A tyrosine on one of the target's helices was the most distinctive residue of this site, contacted by both helix 1 and helix 3 of the starting 93-residue minibinder. The target was a Fur family transcriptional regulator from Spiroplasma.

Target sequence: MALSYDKIVQILKDKNYRLTDIRLSIIKILTDKKHLTLSVIVEYLEKEYQNVNLMSVYNTIDMLLKEHILFSNTFDGKQIWYDLAENPSFHAICDSCKKVLHIKDEAVLKSIDIVSLGKALEKIYWKPIHFKIEGHGLCEECQRLNRTEHTHFDDDLD

Starting binder: GEPVEYEVELTVERNGRTVTVRDTATDDFDMSPADLGMFLTAATERELERGSYEDAMILADEAMRLFREAGPDYDHMRDLAAMLRAVAEALNQ

The two are predicted to dock like this:
């Protein structure tokens, strides 16, 4: 379940955080867009601000990570992705081309029974807060390429 | 009013290598370990963008040390700096 802009702002106000214009802009970007790198966040900010201060951006990231509003991930080891927290969150990684897909399909997300998983964890004295799920497989394009290559090699196996 | 901005220059020495970085800060920047950690995290990002991966690793290592000194409230930022370091190392191949 993704938090709205207004809910995020209210949570932070209730905790007495200072919400500067740049902080509010970052929160807006994160609610409007998904699966963002720092460079993309800065590109959006630069449409409204001259000379975006990266330290201010990281101060905002710090606040959002601390409050469990934001997650950071490095699925391919080559860049950091930021997404608003969802419980559960689900990312699919293609093991062939390394494409990362943030799964937003409601039927897929609802098929995950995090209530039962959470209760099972509590029985072993672990209090769950949220779940990040990472699935590995092949994207549609790589499935087609594998079928084409398999069909080609099947000339010897038929 | 608007916050007053001024320039900060930091030099990090590690394993015989020296990295000097500049950025702007506001007048509420108090040179605490947390503030220095944030400064060096931003500097790490800039060195990554430049392709200066060895410099980025040095800056990230120092940011991690500073966030550890700042205390457990900054563990998520220490982890983020560690992720930046790992990215720099992977790209340095």

That tyrosine, Y58, was flanked by target L54 and M55, which met binder helix 1, and target I80 and Y82, which met helix 3. All structures and effects here came from computational prediction rather than measurement. Every substitution was in the binder.

## Variant 1: E45->H

E45->H in helix 1 was predicted to strengthen binding. The glutamate had rested against target L38, L54 and Y58 and hydrogen-bonded to Y58. Histidine kept all of that and added a hydrogen bond to target S39, as did binder E49, although binder T24 lost one to target N53. A ring that can both pack and hydrogen-bond probably suited this partly polar patch. This became the working design.

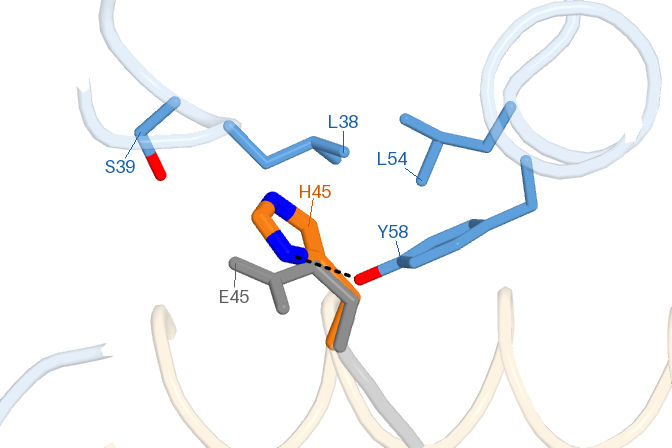
E45->H with target L38, S39, L54 and Y58, showing the old side chain in gray, the new one in orange and target residues in blue. Dashes in these pictures mark polar contacts in a single prediction; only those that persist from model to model count as bonds in the text.

## Variant 2: A25->W/V87->Y

Computed binding went down with A25->W/V87->Y. The tryptophan in strand 2 made fuller contact with target M55, but the tyrosine in helix 3 lost valine's contacts with target K78 and Q79. The binder shifted, and its H45 lost the bond to target S39. Either large ring could have been responsible, and neither was kept.

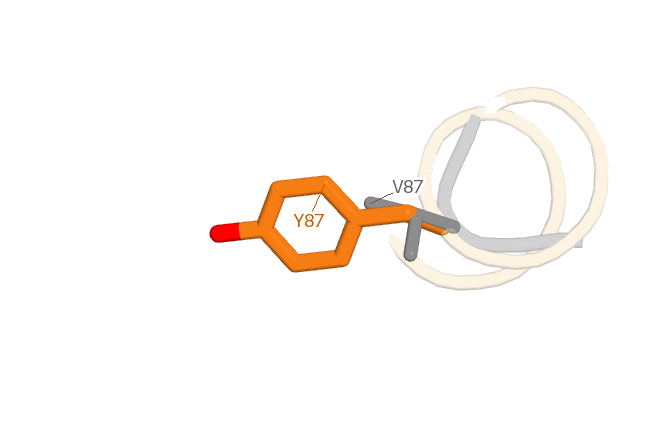
Close-up of V87->Y on the binder.

## Variant 3: D79->E/L84->M

D79->E/L84->M, both in helix 3, gave what was expected to be a stronger binder. Position 79 had no stable target contact before or after, and methionine lay against target I80 as leucine had. Binder H45 lost its hydrogen bond to target Y58, so the contacts did not explain the gain. Both substitutions entered the working design.

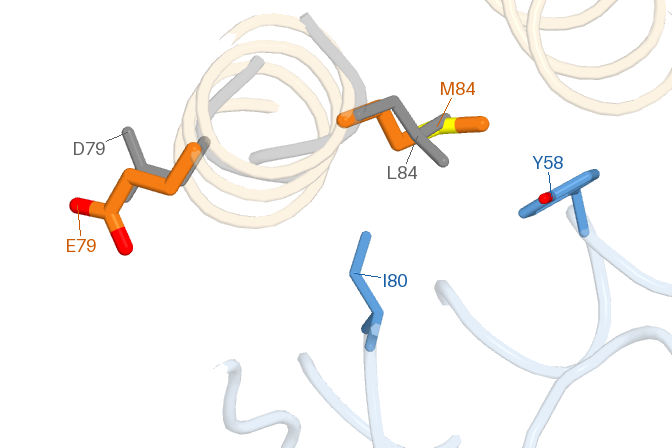
L84->M and D79->E with target Y58 and I80.

## Variant 4: A42->K/M84->L

A42->K/M84->L was predicted to bind far worse, and the binder could not be placed reliably. Position 84, beside target I80, merely returned to a leucine tolerated earlier. That made lysine the likelier cause, since it put a long, charged chain where a small helix 1 alanine had met target L54. The pair was dropped.

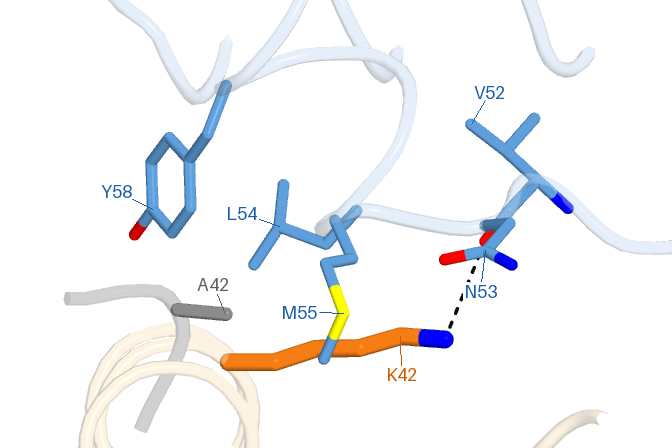
A42->K with target V52, N53, L54, M55 and Y58.

## Variant 5: E49->N

With E49->N in helix 1, computed binding fell sharply. The hydrogen bond to target S39 disappeared, along with binder H45's packing against that serine. Asparagine is shorter and uncharged, and probably could not reach the hydroxyl. E49 stayed.

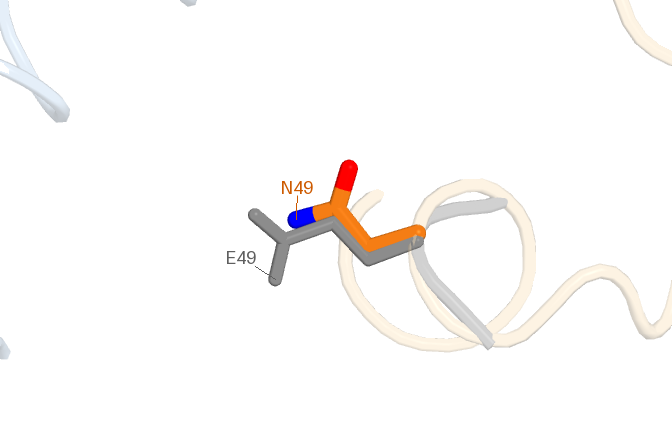
Close-up of E49->N on the binder.

## Variant 6: F39->R/L80->R

F39->R/L80->R was predicted to weaken binding greatly and left no dependable model of the complex. Binder F39 had covered target M55, while binder L80 had nestled among target Y58, I80 and Y82. Burying charge on either largely nonpolar surface was probably costly, though the two effects could not be separated. Neither arginine was retained.

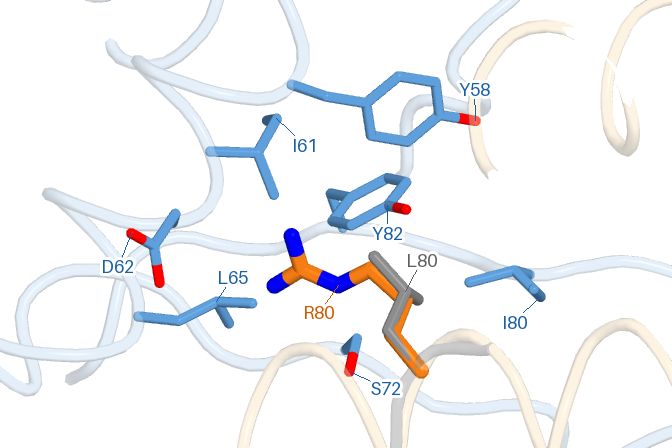
L80->R with target Y58, I61, D62, L65, S72, I80 and Y82.

## Variant 7: R46->L

The helix 1 substitution R46->L was expected to make a weaker binder. Both side chains touched target L54, so the contacts offered no explanation. The working design kept its arginine.

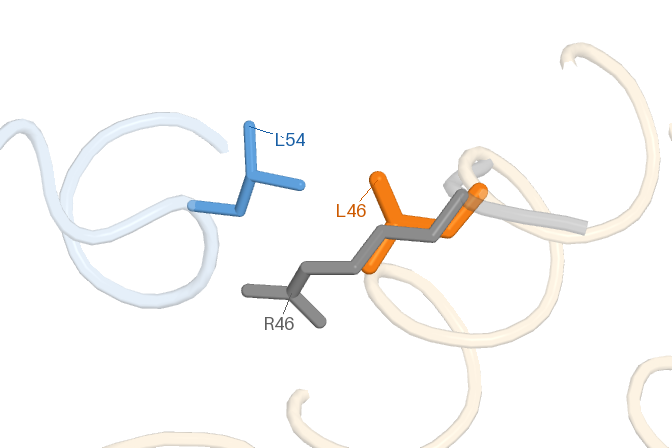
R46->L beside target L54.

## Variant 8: M84->L/V87->S

M84->L/V87->S lowered computed binding. The binder moved, leaving leucine grazing target Y58 where methionine had met I80, and serine without valine's contact with target K78. Binder E49 also lost its bond to target S39. Less nonpolar contact along helix 3 may have loosened the fit, and the pair was set aside.

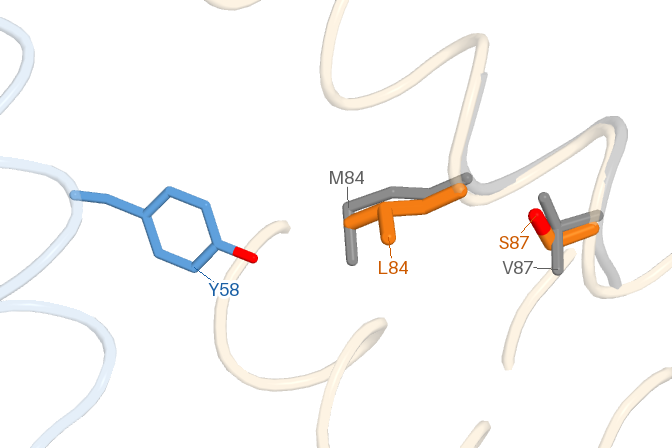
V87->S and M84->L with target Y58.

## Variant 9: L80->F/A86->I

The L80->F/A86->I variant was predicted to bind much worse. In a shifted complex, phenylalanine touched target L38 and Y58, giving up leucine's contacts with I80 and Y82, and binder H45 came away from target L38, S39 and Y58. Position 86 made no lasting contact either way, which suggested that the ring was too bulky for leucine's niche. Both were discarded.

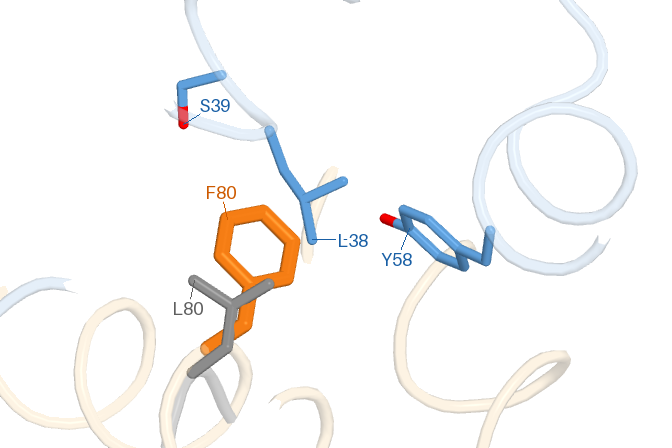
L80->F with target L38, S39 and Y58.

## Variant 10: T24->V

T24->V in strand 2 left computed binding essentially unchanged. Threonine had only brushed target N53 and M55, while valine formed a backbone hydrogen bond to N53. Such a bond needs no side-chain hydroxyl, which may explain why these similarly shaped residues fared alike. T24 was retained.

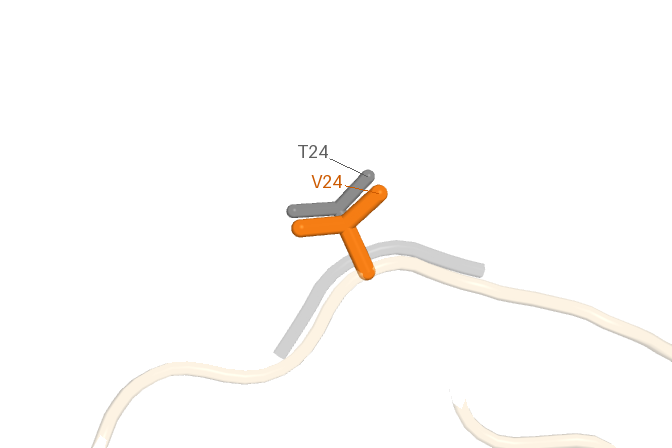
Close-up of T24->V on the binder.

## Variant 11: M84->Q

M84->Q was predicted to weaken binding. Glutamine traded packing against target I80 for a hydrogen bond to target Y58, the binder shifted, and its E49 lost the bond to target S39. A polar amide was presumably a poorer partner for isoleucine than methionine, which stayed.

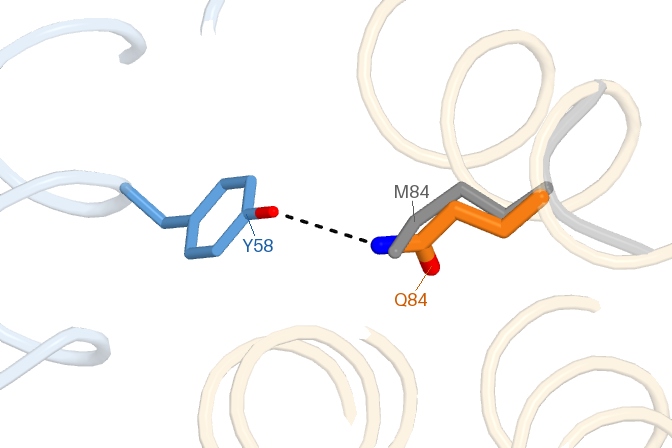
M84->Q with target Y58.

## Variant 12: H76->Q/V87->A

Computed binding dropped with H76->Q/V87->A in helix 3. Glutamine kept histidine's contact with target L65, lost K66 and hydrogen-bonded to target S72, while alanine lost valine's contact with target K78. The binder again moved and gave up the bond from E49 to target S39. The cause could not be assigned to one substitution, and neither was carried forward.

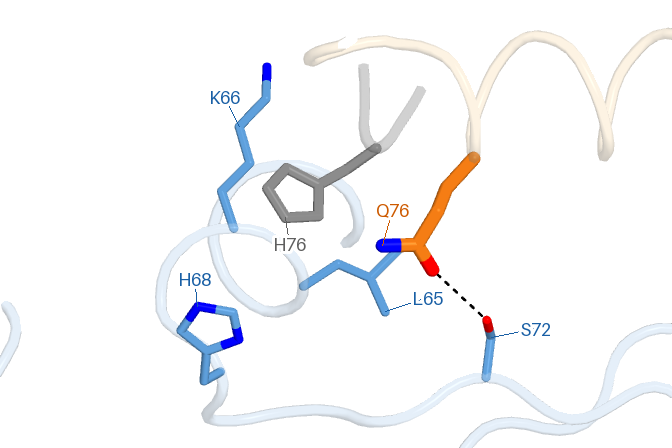
H76->Q with target L65, K66, H68 and S72.

## Variant 13: A42->Y/L80->W

A42->Y/L80->W was expected to be a much weaker binder, with no trustworthy placement on the target. Alanine had sat against target L54, and leucine among target Y58, I80 and Y82. Large aromatics plausibly overfilled one or both spaces, and the working design stood.

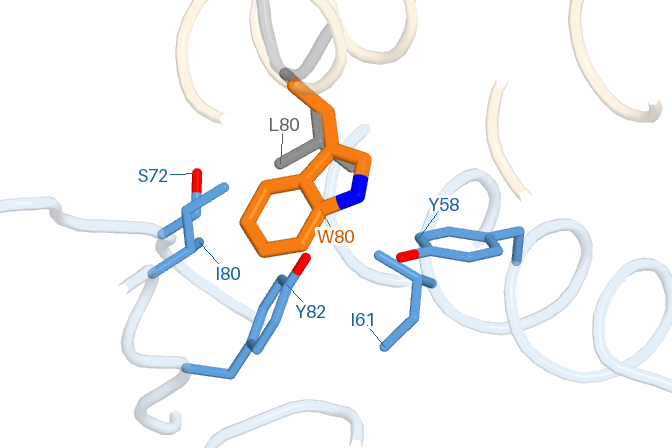
L80->W with target Y58, I61, S72, I80 and Y82.

## Variant 14: A42->Q/R46->Q

A42->Q/R46->Q sent computed binding steeply down. Both positions still touched target L54, and binder Q42 even added contact with target Y58 and a hydrogen bond to the backbone of M55. Meanwhile, binder M38 replaced F39 against that methionine. Crowding at position 42 was possible, but the contacts did not account for so large a loss. Neither glutamine was kept.

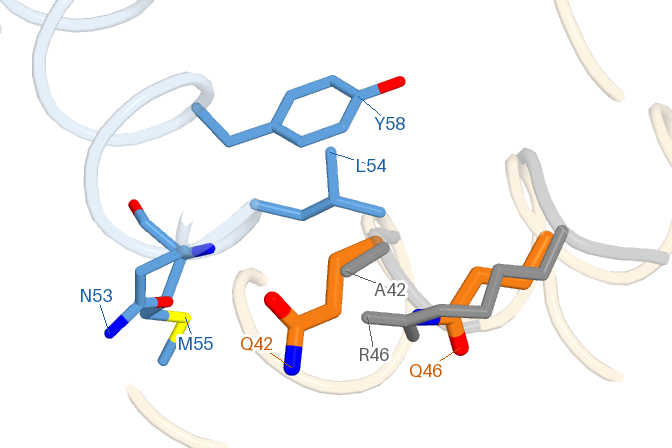
A42->Q and R46->Q with target N53, L54, M55 and Y58.

## Variant 15: M77->R/A90->I

M77->R/A90->I in helix 3 was predicted to bind far worse, and the modelled complex was too uncertain to interpret. Binder M77 had leaned on target D62, and A90 had just skimmed target G77. Arginine near aspartate might have formed a salt bridge, but any benefit was apparently outweighed, perhaps by added bulk at either position. The pair was rejected.

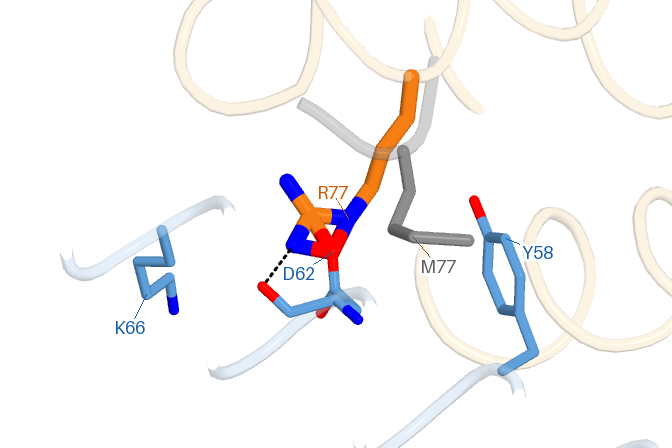
M77->R with target Y58, D62 and K66.

## Variant 16: M38->I/T41->L

Computed binding went up with M38->I/T41->L in helix 1. Methionine had contacted target Y58 and D62, whereas isoleucine met M55, Y58 and N59. Leucine kept threonine's contact with target Y58, which binder A42 now reached too. Together, the branched nonpolar side chains probably enclosed the tyrosine more snugly. Both joined the working design.

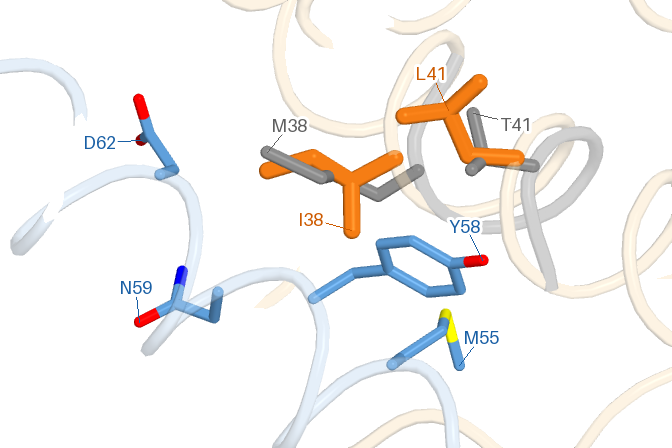
M38->I and T41->L with target M55, Y58, N59 and D62.

## Variant 17: R46->H/M83->G

R46->H/M83->G was predicted to weaken binding severely. Histidine lost arginine's contact with target L54, and glycine lost methionine's contacts with target S72, N73, T74 and I80. The hydrogen bonds from binder H45 and E49 to target S39 went too. Glycine may also have destabilized helix 3, but its effect was not isolated. Neither was adopted.

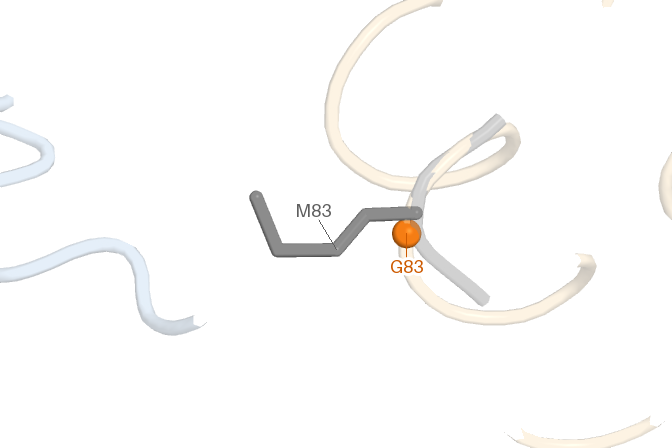
Close-up of M83->G on the binder.

## The resulting design

Variant 16 was the best overall, carrying M38->I/T41->L/E45->H/D79->E/L84->M. It had a confidently modelled interface and was predicted to bind far better than the starting design.

Final sequence: GEPVEYEVELTVERNGRTVTVRDTATDDFDMSPADLGIFLLAATHRELERGSYEDAMILADEAMRLFREAGPDYDHMRELAAMMRAVAEALNQ

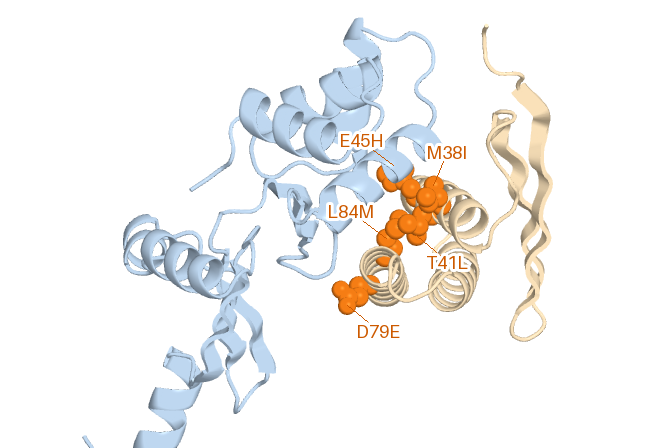
The whole final complex, with the target in pale blue, the binder in pale orange and side chains that differ from the start as orange spheres.

The predictions favored a close-fitting nonpolar surround for target Y58, supplied by binder I38, L41, A42 and L80, with F39 against target M55. Along helix 3, they favored M83 and M84 against target I80, V87 beside target K78, and H76 and M77 near target D62, although most of this evidence came from paired substitutions. Single substitutions gave firmer support to binder H45 and E49 as hydrogen-bond partners for target S39, to arginine over leucine at 46, and to methionine over glutamine at 84.

The predictions disfavored variants that put larger or charged side chains at binder positions 42 or 80, shortened the polar residue at 49, removed the side chain at 83 or replaced valine at 87. They favored preserving the packing and the bonds to target S39 over gaining a new hydrogen bond at their expense.